Mutations in a nanobody designed against RraB

A histidine in one of the helices of RraB, a ribonuclease E inhibitor from the Rhizobium/Agrobacterium group, sits among nonpolar side chains at the site considered here, offering both a ring to pack against and a hydrogen-bonding partner. The binder is a 112-residue nanobody. All structures and effects described below come from computational prediction, and none has been confirmed by experiment.

Target sequence: MDDTFPDDEHGDVLRQMKEQGDDLSAPRDVDFSVVFPDEASAQSFIEIMKTHFDKIRYSKIETLEQPTWDVTATRFMIPSYREITQMEQLLGNAAAEFGGENDGWGCFSVIK

Starting nanobody: EVQLVESGGGLVQAGGSLRLSCVASGINIENNFLAWYRQPPGNERDWVATIFDEITAAADSVKGRFTVSRDNAKNTLYLQMNSLEPEDTATYYCWDLTNLIWGQGTLVTVSS

Predicted starting complex, target first:
């Protein structure tokens, strides 16, 4: 077991990346996803966030019950546990204010 | 106790200027995502400006007239409002999105 990461959801992901050979000290584009029940809510979130991320995009996702709007905000960063958890908290707080919620994060691997 | 306290509101003639302050206590705002919102009488709360990672953004309606800034030594967020118009009349709130804390608001009245 890699003792450098907490035993939680985000720590487990980072531990798995390191075990697969990822150079976690290398910065890369990290995508953070949030979902909203309507387009107006997603647009309000994007308005206050867009200048602060390298890019933001959104799309309508059709579901069996009702559509959702998936917003992805991208930031070039080192994917440390601290930075990932702080960003997830920030985006979760912002999303909740507009009726949305976190929908995970991800990035491409960087193999030395 | 964690709180945000706005001040600097008041009555000003159109074309005038005001500077609003938001003093934080019980938290350090240095790296936080901070915002100003305003609520015009009888209307919903509207986004005004944000600051995060020394990058600022402002709503189109106030762009070029309002400037957000932060003084980390004083743990204070500012909103410099120039060229005020009657449509700027509102209660102004500061918001620490990182900690999900709102201030109590300060009233700005712009007379023609």
């Amino acid at each position: 077991m890699d003792d450098t990461f907490p035993d939680d959801e985000h720590g487990d992901v980072l531990r798995q990346m390191k075990e697969q050979g990822d150079d976690l000290s290398a910065p890369r584009d990290v995508d953070f996803s949030v979902v909203f029940p309507d387009e107006a809510s997603a647009q309000s979130f994007i308005e206050i966030m867009k200048t602060h991320f390298d890019k933001i995009r959104y799309s309508k996702i059709e579901t069996l019950e009702q559509p959702t709007w998936d917003v992805t905000a991208t930031r070039f960063m080192i994917p440390s546990y601290r930075e990932i958890t702080q960003m997830e908290q920030l985006l979760g707080n912002a999303a909740a204010e507009f009726g949305g919620e976190n929908d995970g994060w991800g990035c491409f691997s960087v193999i030395k | 106790e964690v709180q945000l306290v706005e001040s600097g509101g008041g009555l000003v003639q159109a074309g005038g200027s005001l500077r609003l302050s938001c003093v934080a206590s019980g938290i350090n705002i240095e790296n936080n995502f901070l915002a100003w919102y305003r609520q015009p009488p009888g209307n919903e709360r509207d986004w005004v400006a944000t600051i995060f990672d020394e990058i600022t953004a402002a709503a189109d309606s106030v762009k070029g007239r309002f400037t957000v800034s932060r003084d980390n030594a004083k743990n204070t967020l500012y909103l410099q409002m120039n060229s005020l118009e009657p449509e700027d009349t509102a209660t102004y709130y500061c918001w620490d999105l990182t900690n999900l804390i709102w201030g109590q608001g300060t009233l700005v009245t712009v007379s023609s």

Residues are numbered sequentially along each chain, without an antibody numbering scheme. The histidine is target H52, and in the starting model it is contacted by nanobody F33 from CDR1 and by T50 and F52 from CDR2. Nanobody D53 pairs with R75 on a target strand, framework W47 lies against target E47 and I48, and CDR3 meets the helical stretch from target Q89 to E97. Every mutation is made in the nanobody and judged against the baseline, the best design so far, which at first is the starting sequence.

Binding-wise, the A57Y mutant is predicted to be severely impaired. In the baseline, A57 of CDR2 rests its methyl group against target T51. With tyrosine there, the complex cannot be modelled with confidence, so no new contacts can be assigned. A plausible reading is that a large, rigid ring does not fit so close to the target helix.

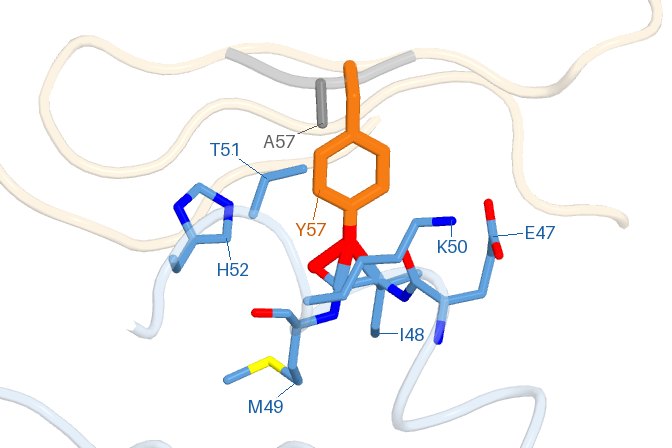
A57Y beside target residues E47 to H52, with the old side chain in gray, the new one in orange and the target's residues in blue. The close-ups each come from a single predicted structure, whose polar contacts are dashed; the discussion ignores those that don't recur across predictions.

Mutant D53I shows diminished predicted binding. The CDR2 aspartate forms a salt bridge with target R75, whereas the mutant has no reliable bound arrangement. Isoleucine can neither balance the arginine's charge nor accept its hydrogen bonds, which probably accounts for the loss.

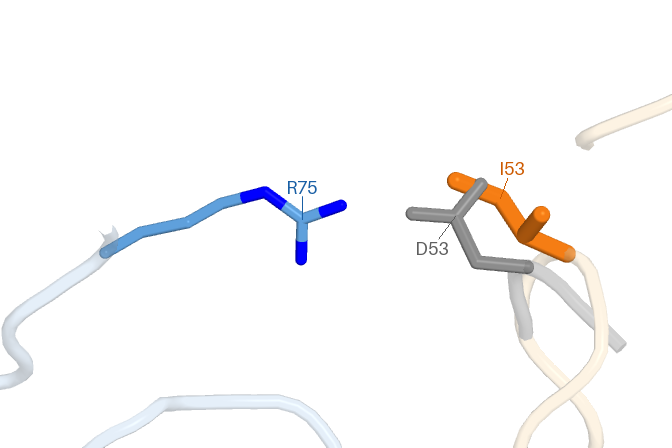
D53I shown with target R75.

The computed effect of F33I on binding is strongly negative. F33 in CDR1 packs against target M49, H52 and L90, and the isoleucine mutant cannot be placed on the target with any certainty. Since isoleucine is also hydrophobic, shape is the likelier problem: it is shorter and branches right next to the backbone.

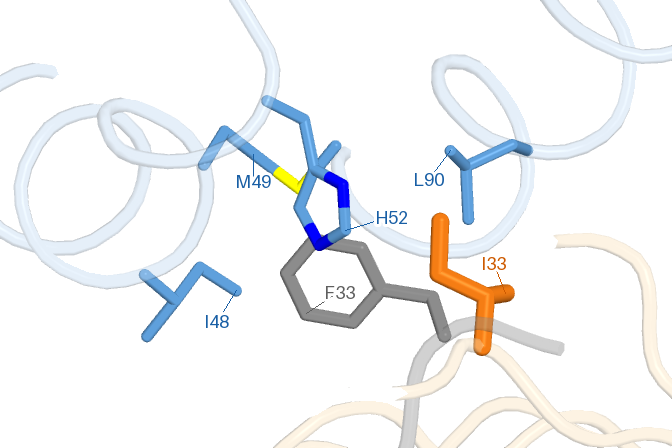
F33I with target I48, M49, H52 and L90.

If F33H is tested, it is expected to come out far behind the baseline. Histidine keeps a flat ring, yet the model finds no dependable counterpart to the phenylalanine's packing on target M49, H52 and L90. The polar ring nitrogens may be poorly accommodated beside methionine and leucine.

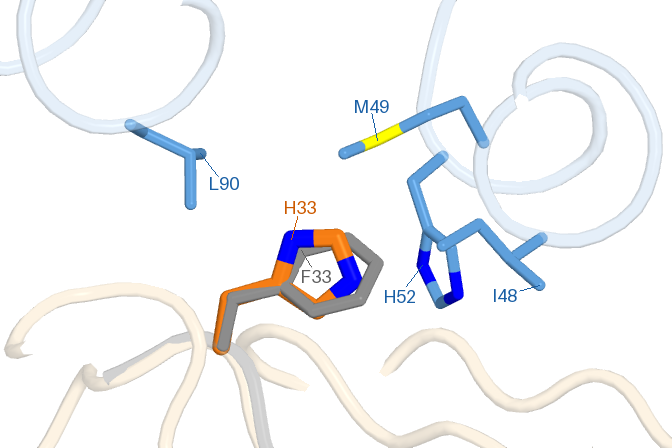
The F33H mutant laid onto the baseline pose, with target I48, M49, H52 and L90.

When I55Q is assessed, the mutant is predicted to bind about as strongly as the baseline. I55 of CDR2 only grazes target T51 and H52, and glutamine does the same. With so little contact, swapping a nonpolar side chain for a polar one seems to matter little. The mutation is not kept.

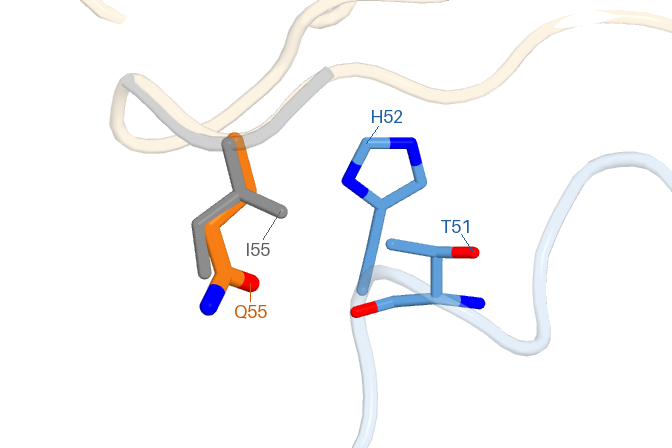
I55Q next to target T51 and H52.

For I51V, predicted affinity is roughly maintained. This CDR2 residue makes only glancing contact with target H52, whether as isoleucine or as the slightly smaller valine. Elsewhere, nanobody L100 gains packing against target E97, without evident benefit. The baseline retains I51.

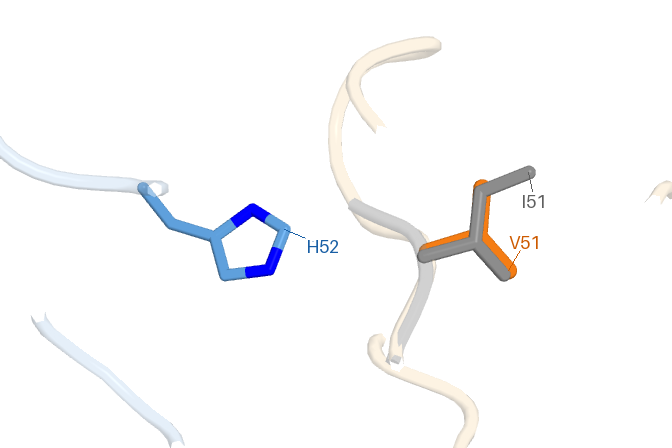
I51V alongside target H52.

In terms of binding, the F33V mutant is modelled as greatly impaired. The phenylalanine's contacts with target M49, H52 and L90 give way to an uncertain complex. Valine has the same early branch as isoleucine and is shorter still, so it presumably cannot span these residues.

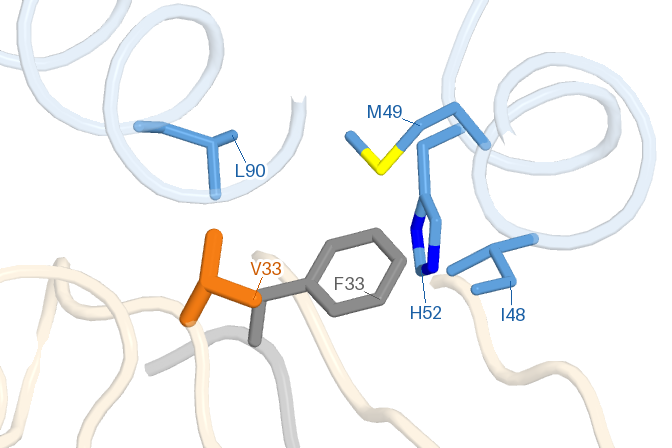
F33V shown against target I48, M49, H52 and L90.

Mutant F33S has sharply diminished predicted binding. No trustworthy model of the complex emerges. Serine is both small and polar, and would be expected to leave the space between target M49, H52 and L90 largely empty while bringing a hydroxyl into nonpolar surroundings.

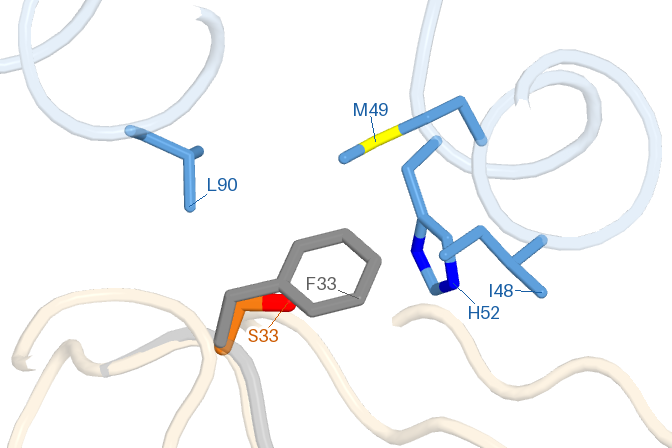
The F33S mutant superimposed on the baseline pose, near target I48, M49, H52 and L90.

The predicted effect of F52A on binding is markedly negative. Nanobody F52, in CDR2, packs against target H52 and L90, bridging two helical segments. Alanine removes the whole ring, and the mutant's position on the target becomes indeterminate. The ring appears to supply packing that a methyl group cannot replace.

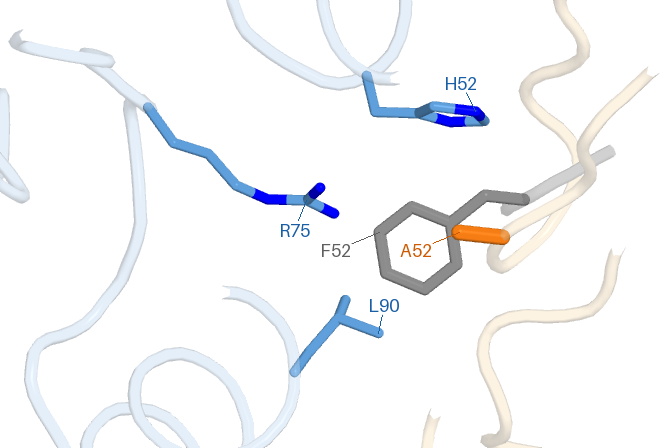
F52A with target H52, R75 and L90.

If tested, F33G is expected to fall well behind the baseline. Glycine leaves no side chain to meet target M49, H52 and L90, and no credible complex is obtained. Added backbone flexibility could compound the loss of packing.

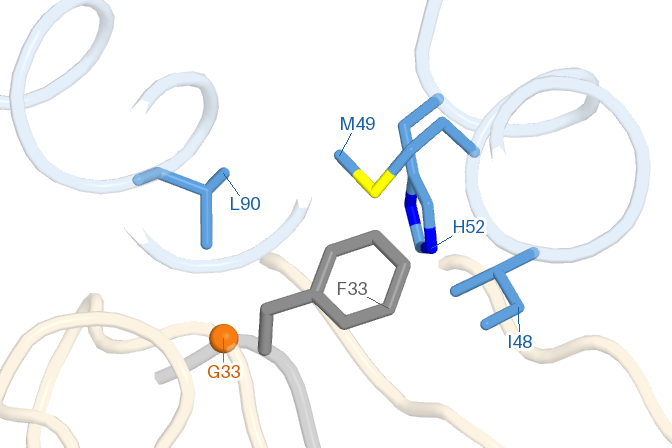
F33G in the vicinity of target I48, M49, H52 and L90.

Assessed against the target, the F33W mutant is predicted to bind much less strongly than the baseline. Tryptophan is aromatic and largely nonpolar like the phenylalanine that contacts target M49, H52 and L90, but it too yields no well-defined complex. Its double ring may exceed the available room, suggesting an upper size limit as well as a lower one.

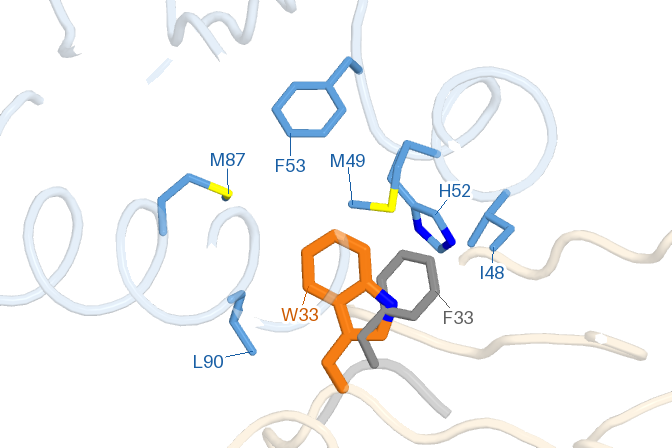
F33W among target I48, M49, H52, F53, M87 and L90.

With T50I, computed affinity is considerably worsened. T50 in CDR2 both packs against target H52 and hydrogen-bonds to it, while the mutant cannot be docked convincingly. Isoleucine keeps the branched shape but replaces the hydroxyl with an ethyl group. The missing hydrogen bond, the extra bulk or both could be responsible.

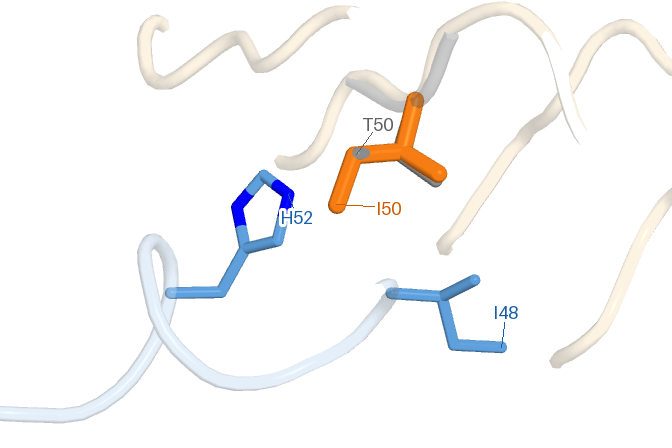
The T50I mutant laid onto the baseline pose, with target I48 and H52.

As for binding, the L100A mutant is predicted to be improved. Position 100 in CDR3 packs against target N93 as either leucine or alanine, and the contact changes lie around it. Nanobody W95 gains packing on target A94, and framework W102 now packs against and hydrogen-bonds to target E97, while nanobody L97 loses its packing on N93. The smaller side chain may let both tryptophans settle closer to the helix, where an indole NH is a suitable donor for a glutamate. L100A enters the baseline.

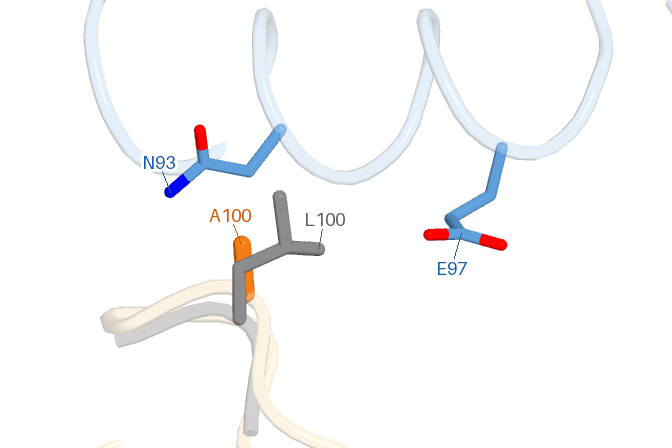
L100A beside target N93 and E97.

Mutant A57D, made on the L100A baseline, shows enhanced predicted binding. Aspartate preserves the packing that alanine makes on target T51 and adds a hydrogen bond to that residue, although nanobody L97 no longer packs on target L90. A short carboxylate is a natural partner for a threonine hydroxyl. Taken with A57Y, this suggests that the position suits a compact side chain, especially one that can accept a hydrogen bond. A57D is carried forward.

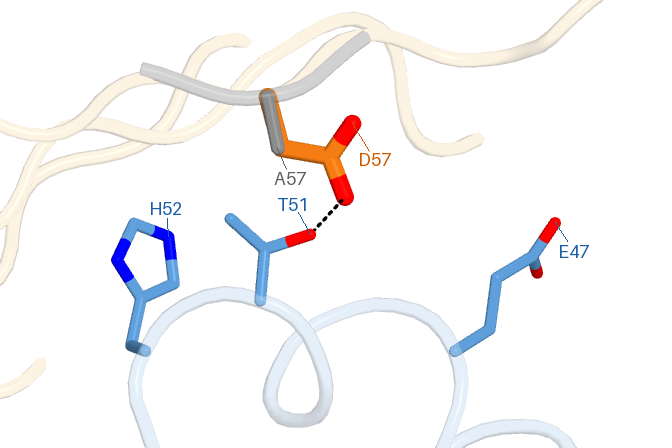
A57D with target E47, T51 and H52.

The computed effect of F33M on binding, with L100A and A57D in place, is positive. Methionine packs against the same target residues as phenylalanine, M49, H52 and L90, and the backbone hydrogen bond from nanobody L97 to target N93 is lost. These contacts do not explain the gain. One possibility is that a long, unbranched, nonpolar chain adapts to a space that shorter, more polar or bulkier residues fit badly. The other position 33 mutants were made in the starting design, however, so the comparison is not exact. F33M joins the baseline.

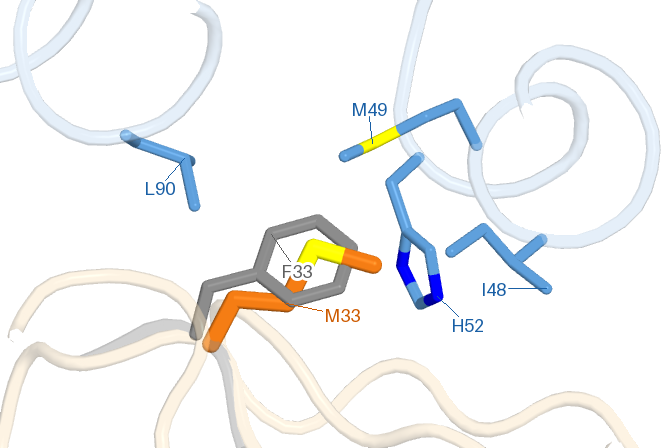
F33M against target I48, M49, H52 and L90.

If F52W is tested, it is expected to come out behind the baseline. Nanobody F52 by now packs on target M87 as well as H52 and L90, and tryptophan keeps these contacts while extending to target F53 and R75. In CDR3, L97 regains its backbone hydrogen bond to target N93, but T98 loses its own to target Q89. The larger ring may shift the nanobody slightly or crowd the arginine that pairs with D53. Its broader contact brings no predicted advantage, and F52 is retained.

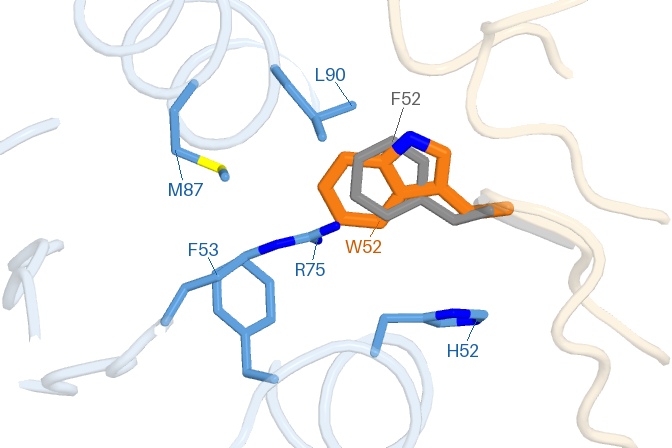
F52W surrounded by target H52, F53, R75, M87 and L90.

The best design overall combines F33M, A57D and L100A. It is predicted to bind far better than the starting nanobody, and its interface is modelled with confidence.

Final nanobody: EVQLVESGGGLVQAGGSLRLSCVASGINIENNMLAWYRQPPGNERDWVATIFDEITDAADSVKGRFTVSRDNAKNTLYLQMNSLEPEDTATYYCWDLTNAIWGQGTLVTVSS

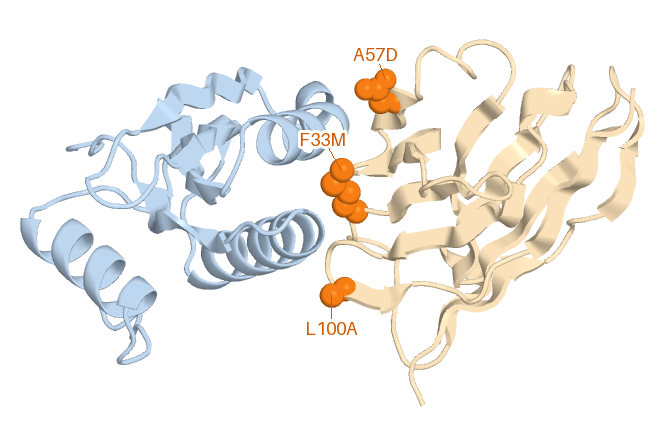
The whole final complex, with the target in pale blue, the nanobody in pale orange and the side chains that differ from the start as orange spheres.

On this target, the predictions favor closely fitted packing around H52 and the neighboring M49, M87 and L90. Nanobody position 33 does best with methionine and also supports phenylalanine, while position 52 prefers phenylalanine to either a much smaller or a larger residue. Around this core they favor short polar partners: nanobody T50 for target H52, D53 for target R75 and D57 for target T51. Along the helix bearing target N93 and E97, a small residue at position 100 is preferred, apparently making room for nanobody W95 and W102. Nanobody W47 and the T98 backbone also contribute contacts, but neither position was varied, and positions 51 and 55 tolerate the mutations tried.

The changes to avoid, by the same predictions, are small, beta-branched, polar or oversized side chains at position 33, nonpolar replacements such as isoleucine for T50 or D53, and a bulky ring at position 57.